# Side-chain changes in a nanobody directed at a Kangiella AMP-binding enzyme family protein

The target is an AMP-binding enzyme family protein from Kangiella, possibly a single domain of it. Its site consists mostly of loops, together with a few helical residues.

Target sequence: MNFPEIISQNVNDHQLELELLINPELDAFAGHFDQFPIIPGVVQISWALHFFSSLLANQSEASSTRQVSSIKTLKFQHVITPNSRVKLDLSFDDSKQMLAFRFYNSQHQYSSGKILLTHDESQS

Starting nanobody (VHH) sequence: EVQLVESGGGLVQPGRSLTLSCAASGFTFIDYMMGWYRQAPGKQRELVAAIHDDVPLYADSVKGRFTISRDNAKNSIYLQMNSLRPEDTALYYCAAIEGLFLRPDYWGQGTQVTVSS

Here is the predicted structure of the unmutated complex.
């Protein structure tokens, strides 16, 4: 699965801010909604999880198994189309195990939601 | 109960215009992308136009001739069809498209548009 191009990133302990270019050749445009090249909400959620795992949460194969338990306050307010420049804000609340995401730019709010994660670890 | 009710179809000559309307009820209208699909005899149903918030999207075959619009206060969408051609002859459906998978959740019963001399 291809991901949007990262133009810039800013990361700290609990937050990630990305600027993304929605390249027209993204796999998300092929075959799903052929006449309408827009990014489905499920792909936006998968991108948020991907960037959380790879850029905000340190990954190790043994310790980074988090699974989505539920998604709250999910909104899709504006469509994401080819060649859009889109910002992604991620914020992780460690006490709630909740990843908040927001896709937006200076003119539009594209989507937002809160993803509740669970640890699936062998420890007791 | 969810209802999508289309109106405005009919028989028209090539080059003329029609406006289709769809009134929606029974769901949270602003949460959905709304669209017009059509199905010509012997063909698969195809998306003609869709609109979410203030962003319209069109199939290439209708760009420049058709205009979709949305009135959230009336829970309605419209399709202005100009410069109609015989190949626009189809049963036209209103649909409510969910954003997660971009899949129609609800359909109307359709309104027939026939473009013939």
């Amino acid at each position: 699965m291809n991901f949007p191009e990262i133009i810039s990133q800013n990361v700290n302990d609990h937050q990630l801010e990305l600027e993304l270019l929605i390249n027209p050749e993204l796999d998300a445009f092929a075959g799903h909604f052929d006449q309408f090249p827009i990014i489905p909400g499920v792909v936006q959620i998968s991108w948020a999880l991907h960037f959380f795992s790879s850029l905000l949460a340190n990954q190790s194969e043994a310790s980074s198994t988090r699974q989505v338990s539920s998604i709250k306050t999910l909104k899709f307010q504006h469509v994401i189309t080819p060649n859009s420049r889109v910002k992604l804000d991620l914020s992780f609340d460690d006490s709630k195990q909740m990843l908040a995401f927001r896709f937006y730019n200076s003119q539009h709010q594209y989507s937002s939601g809160k993803i509740l994660l669970t640890h699936d670890e062998s420890q007791s | 109960e969810v209802q999508l009710v289309e109106s405005g179809g009919g028989l028209v000559q090539p080059g003329r215009s029609l406006t289709l309307s769809c009134a929606a009820s029974g769901f949270t209208f602003i949460d959905y992308m709304m669209g017009w699909y059509r199905q010509a005899p012997g063909k698969q149903r195809e998306l003609v136009a869709a609109i979410h918030d203030d962003v319209p999207l069109y199939a290439d075959s209708v760009k420049g001739r058709f205009t979709i619009s949305r009135d959230n206060a009336k829970n309605s969408i419209y399709l202005q069809m100009n410069s109609l051609r015989p190949e626009d002859t189809a049963l036209y459906y209103c649909a409510a498209i969910e954003g997660l998978f971009l899949r129609p959740d609800y359909w109307g019963q359709g309104t027939q548009v026939t473009v013939s001399s």

Numbering is sequential along each chain and follows no antibody scheme. The structures and binding outcomes are all predictions, with no experimental measurement behind them.

In the starting model, the binder's CDR3 lies against target Gly41 and Val42 in a helix and reaches loop residues Phe33, Ile38, Pro40 and Phe76. CDR2 meets target Phe36, Ile38 and the stretch from Phe76 to Val79. Each design is made from, and compared with, the best so far, termed the incumbent.

## D53H, Y58I and F101T

When D53H, Y58I and F101T are modeled together, the complex is strongly destabilized. Binder Asp53 and Tyr58 only graze the target in the incumbent, whereas Phe101 rests on target Val42. A small, polar threonine may cover that valine poorly, but the variant cannot be placed reliably and the three effects are inseparable.

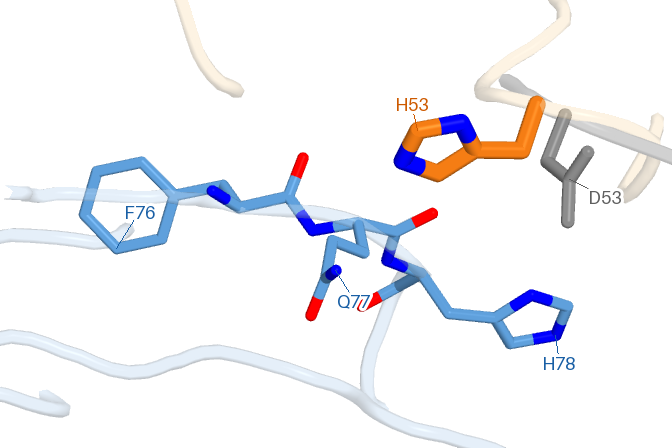
D53H, laid onto the earlier design's pose near target Phe76, Gln77 and His78, with the old side chain gray, the new one orange and target residues blue. Throughout, dashed lines are the polar contacts of just the one model drawn; only those that persist from model to model count as bonds in the text.

## L57F, L100V and F101I

With L57F, L100V and F101I, predicted binding deteriorates. Binder Leu57 originally contacts target Phe36 and Ile38, while Leu100 fits against target Gly41, Val42 and Phe76. Valine and isoleucine branch close to the backbone and might fit poorly in CDR3, although the uncertain pose leaves this conjectural.

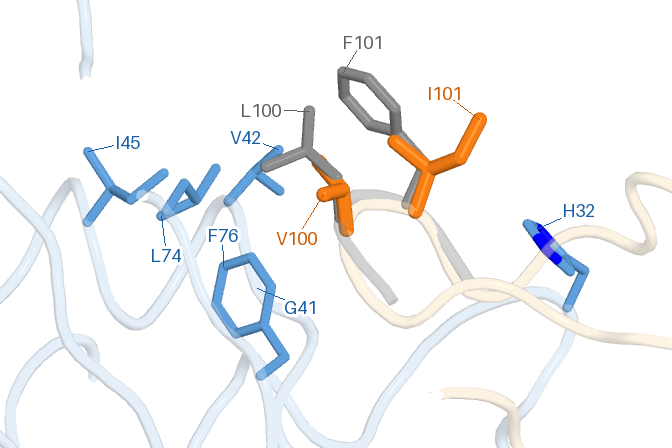
L100V and F101I near target Gly41, Val42 and Phe76.

## L57W, L100I and L102Y

For the L57W, L100I and L102Y design, the computed result is a loss of binding relative to the incumbent. Binder Leu102 starts among target Phe33, Ile38 and Pro40, a nonpolar setting that may not accommodate tyrosine's ring and hydroxyl. No dependable pose shows which replacement matters.

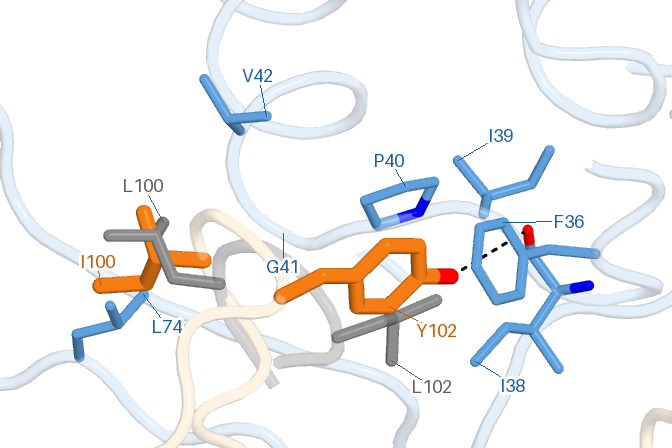
L100I and L102Y near target Ile38, Pro40, Gly41 and Val42.

## I97N

The likely effect of I97N is that binding becomes much weaker. Binder Ile97 has no persistent target contact in the incumbent, and the variant's placement is unresolved, so contacts do not explain the loss. A hydrophobic residue here may support the shape of CDR3.

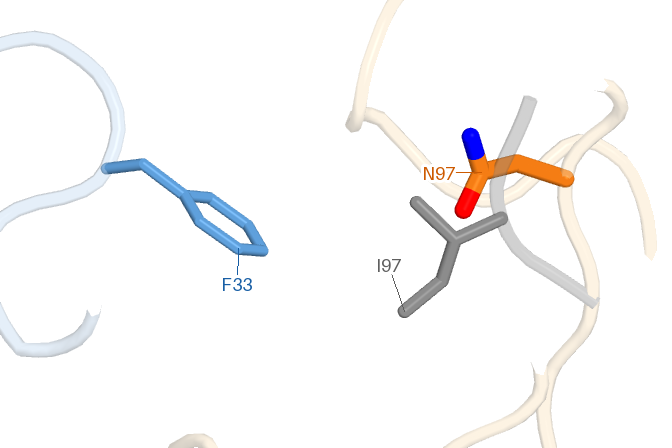
I97N, laid onto the earlier design's pose, with target Phe33.

## M33W

M33W probably binds far more loosely than the incumbent. The flexible Met33 of binder CDR1 lies against target Ile38. A rigid, bulky indole may not fit that space, though the variant gives no trustworthy pose to confirm it.

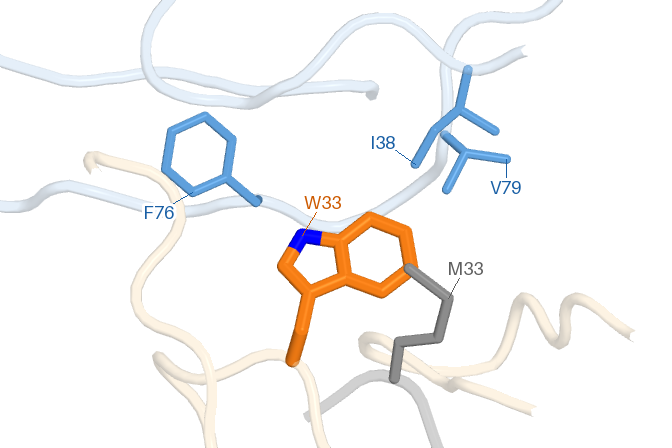
M33W with target Ile38, Phe76 and Val79.

## L57Y, L100F and L102I

L57Y, L100F and L102I amount to a large predicted downgrade in binding. All three binder leucines originally meet nonpolar target surface, and their replacements cannot be located with confidence. Hydrophobic character is largely retained, which suggests that shape also matters.

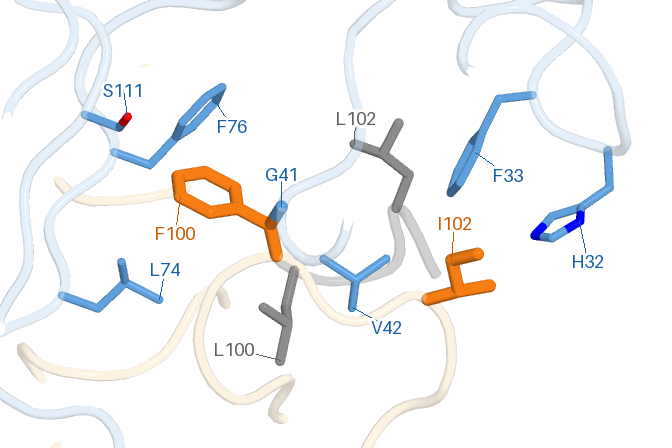
L100F and L102I near target Phe33, Val42, Leu74 and Phe76.

## M33Y, H52Y and L100H

Modeling M33Y, H52Y and L100H greatly destabilizes the complex and leaves its geometry uncertain. In the incumbent, binder His52 hydrogen-bonds to the backbone of target Phe76 and Gln77. The tyrosines may crowd the interface, or the polar His100 may be ill suited to target Val42 and Phe76.

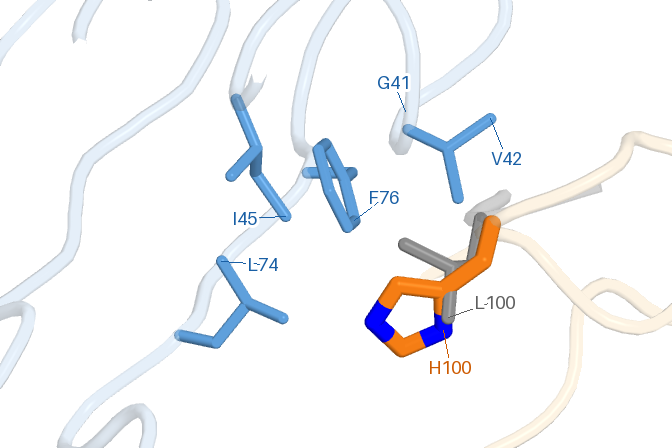
L100H with target Gly41, Val42 and Phe76.

## D53Y, V55L and F101L

With D53Y, V55L and F101L, predicted binding deteriorates sharply. Two binder side chains grow beside one target loop, where Asp53 skims Gln77 and His78 and Val55 contacts Val79. The ring resting on target Val42 also disappears. Without a reliable pose, crowding cannot be distinguished from lost packing.

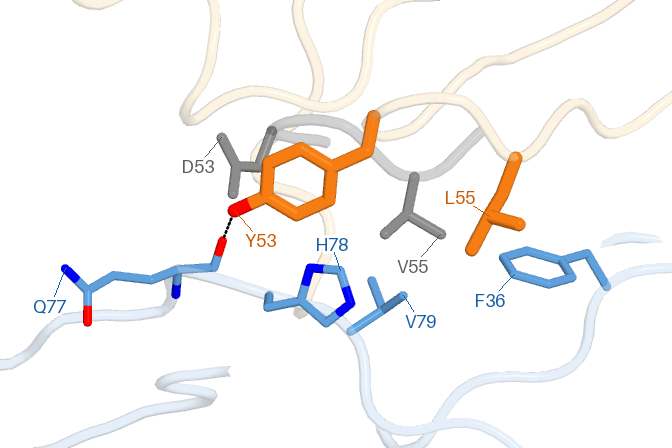
V55L and D53Y near target Phe36, Gln77, His78 and Val79.

## L57G, Y58F and G99R

For L57G, Y58F and G99R, the computed result is a gain in binding over the starting design. Binder Arg99 keeps glycine's backbone hydrogen bond to target Gly41 and adds packing against target Phe76. Gly57 gives up leucine's packing on target Phe36 and Ile38, and position 58 stays peripheral. Arginine's added reach plausibly outweighs that loss, although it is not tested alone. All three changes enter the new incumbent.

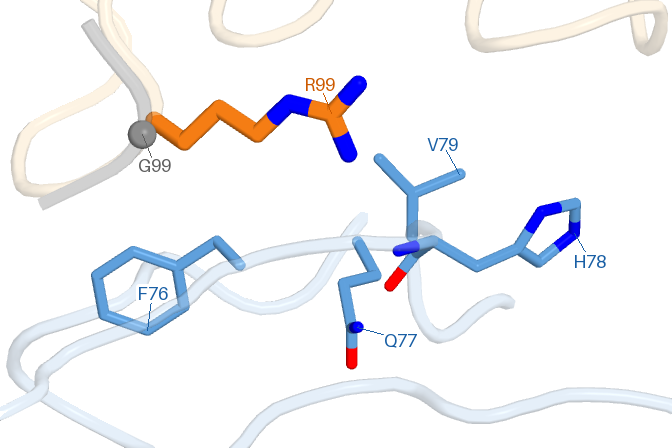
G99R beside target Phe76, Gln77, His78 and Val79.

## V55T, G57F and F58Y

The expected effect of V55T, G57F and F58Y is stronger binding. Where binder Gly57 scarcely reaches target Phe36, Phe57 spreads across target Phe36, Pro37, Ile38, Val79 and Thr81, apparently bridging two loops. Thr55 packs against target Val79, where the incumbent's valine makes only glancing contacts elsewhere, and the restored Tyr58 remains marginal.

Binder His52 and Arg99 also gain hydrogen bonds to the backbone of target Gln77, and the backbone of binder Asp60 gains one to target Gln35. The credit cannot be divided, and all three changes are carried forward.

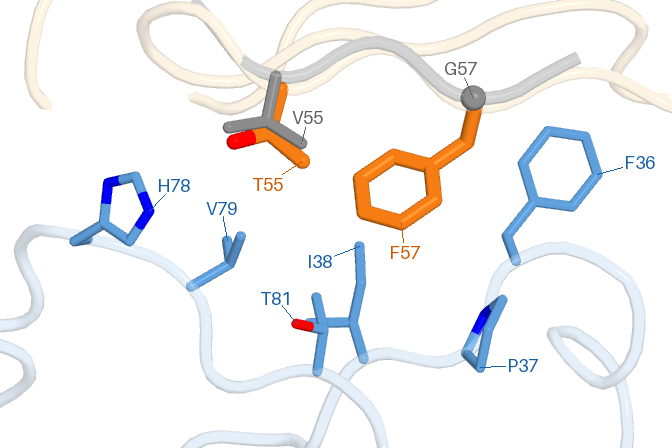
G57F and V55T with target Phe36, Ile38, Val79 and Thr81.

## L100A

L100A is predicted to bind far more loosely than the incumbent. Binder Ala100 retains the backbone hydrogen bonds to target Gly41 and Val42 but loses leucine's packing on both and on Phe76. Binder Thr55 also leaves target Val79, and new contacts from His52 and Arg99 do not compensate. The backbone bonds thus appear insufficient without a side chain that fills this nonpolar space.

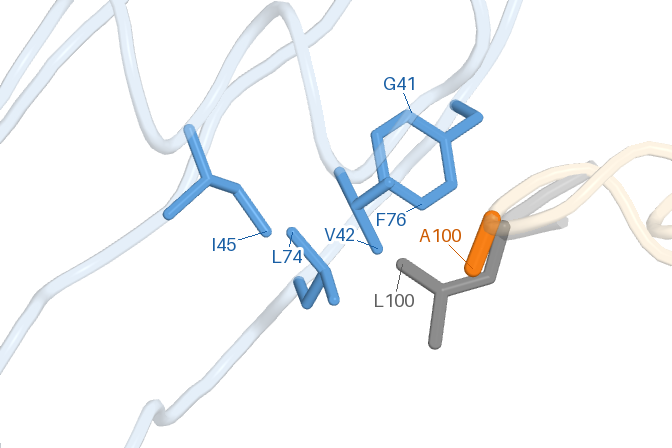
L100A with target Gly41, Val42, Ile45, Leu74 and Phe76.

## D54Y

D54Y represents a downgrade in predicted binding. Binder Asp54 brushes target His78, whereas Tyr54 finds no lasting partner, although binder His52 now packs against that histidine. These small shifts do not clearly explain the loss.

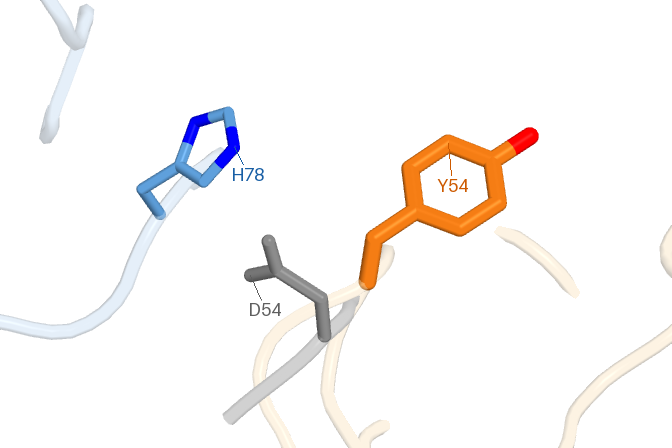
D54Y beside target His78.

## H52N

When H52N is modeled, the complex is stabilized. Binder Asn52 keeps histidine's contact with target Val79 but lacks its hydrogen bond to the Gln77 backbone. Binder Asp60 loses its bond to target Gln35, while Ala50 gains packing on target Phe33. The smaller side chain may let neighboring surfaces settle closer, outweighing the lost bonds. This design becomes the incumbent.

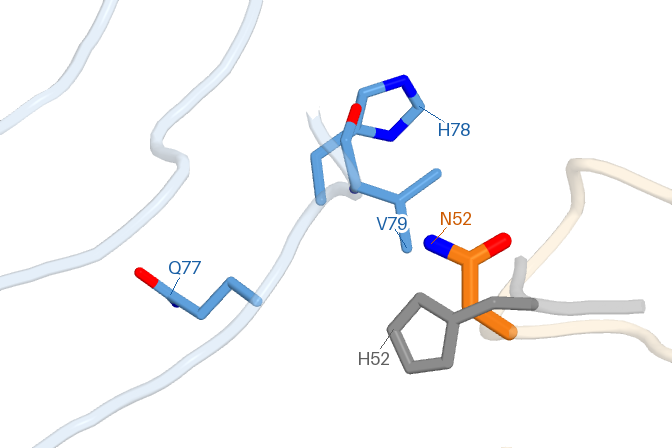
H52N with target Gln77, His78 and Val79.

## D105S

With D105S, predicted binding holds steady. Neither side chain at binder position 105 engages the target consistently. Binder Ala50 loses contact with target Phe33, and Arg99 its bond to target Gln77, without evident cost. The incumbent is retained.

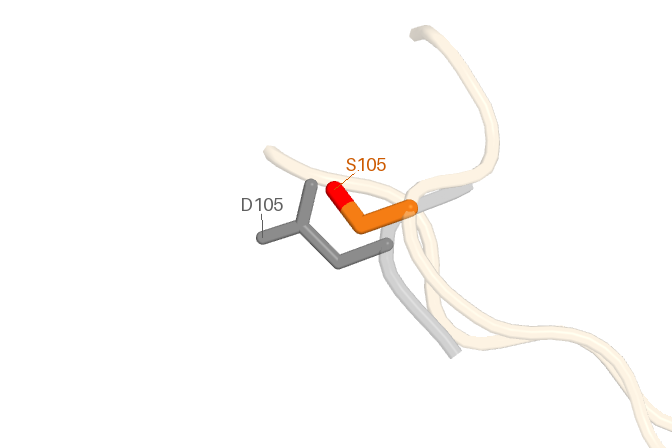
D105S, with no target residue near enough to be drawn.

## D54G, F57G and F101Y

For D54G, F57G and F101Y, the computed result is a large loss of binding. Binder Tyr101 still covers target Val42, and Gly54 forfeits only a slight contact with target His78. Gly57, however, abandons the packing across target Phe36, Ile38, Val79 and Thr81. Binder Ala50, Thr55 and Ile97 also lose contacts, although Leu102 gains one with target His32. Removal of the ring is the likeliest cause, but is not isolated.

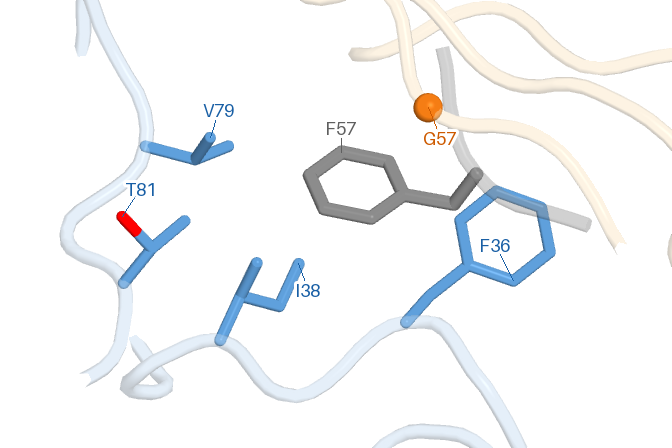
F57G with target Phe36, Ile38, Val79 and Thr81.

## I97V, R99V and F101L

I97V, R99V and F101L are expected to make binding much weaker. The replacements still touch target Phe33, Phe76 and Val42, respectively, and the backbone bond to target Gly41 survives. Binder Val99 cannot reproduce arginine's hydrogen bond to target Gln77, and Ala50 leaves target Phe33. Since D105S loses those same two interactions without penalty, thinner packing by three smaller side chains may be the better explanation.

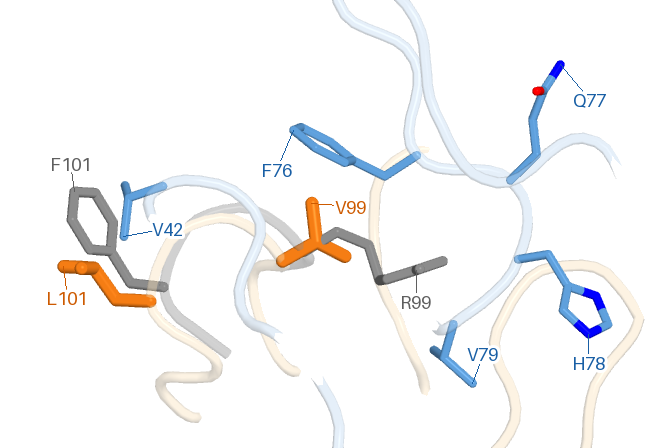
R99V and F101L near target Val42, Phe76 and Gln77.

## D31N

In predicted binding, D31N is about level with the incumbent. Neither aspartate nor asparagine at this binder CDR1 position holds a target contact, so the charge seems unimportant. The change is not kept.

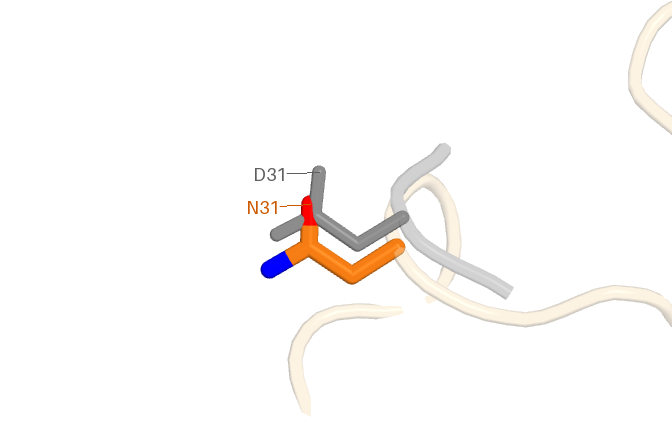
D31N, with no target residue within drawing distance.

## The resulting design and the target's preferences

The best design carries H52N, V55T, L57F and G99R relative to the start. It is predicted to bind far better, with a confidently modeled interface.

Final sequence: EVQLVESGGGLVQPGRSLTLSCAASGFTFIDYMMGWYRQAPGKQRELVAAINDDTPFYADSVKGRFTISRDNAKNSIYLQMNSLRPEDTALYYCAAIERLFLRPDYWGQGTQVTVSS

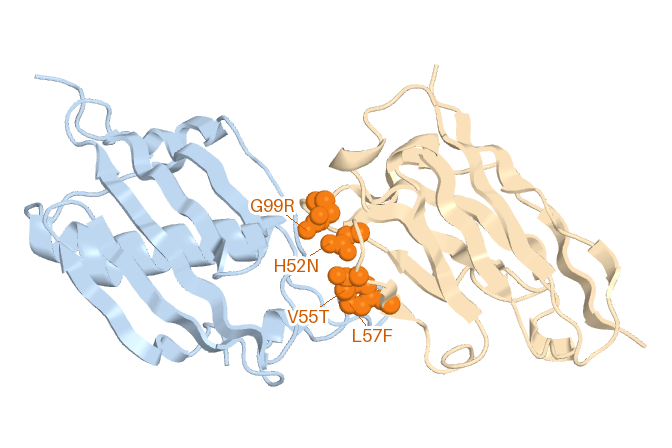
The whole final complex, with the target pale blue, the binder pale orange and side chains that differ from the start as orange spheres.

The predictions favor a binder that covers the target's nonpolar loops while hydrogen-bonding through its CDR3 backbone to target Gly41 and Val42. Leucine at binder position 100 has direct support from a single change. Around it, the models favor a long Arg99 against target Phe76, an aromatic Phe101 on Val42 and an aliphatic Leu102 among Phe33, Ile38 and Pro40, although these three are varied only in combinations.

In CDR2, the preferred arrangement has Phe57 spanning the two target loops, with compact Asn52 and Thr55 against target Val79. A flexible Met33 and a hydrophobic Ile97 help the binder cover target Phe33.

The predictions disfavor truncating binder Leu100 to alanine, placing polar asparagine at 97 and introducing large rings at 33 or 54, whereas removing the charge at 31 or 105 makes little difference. Overall, they appear to reward well-fitted nonpolar packing more than additional side-chain hydrogen bonds.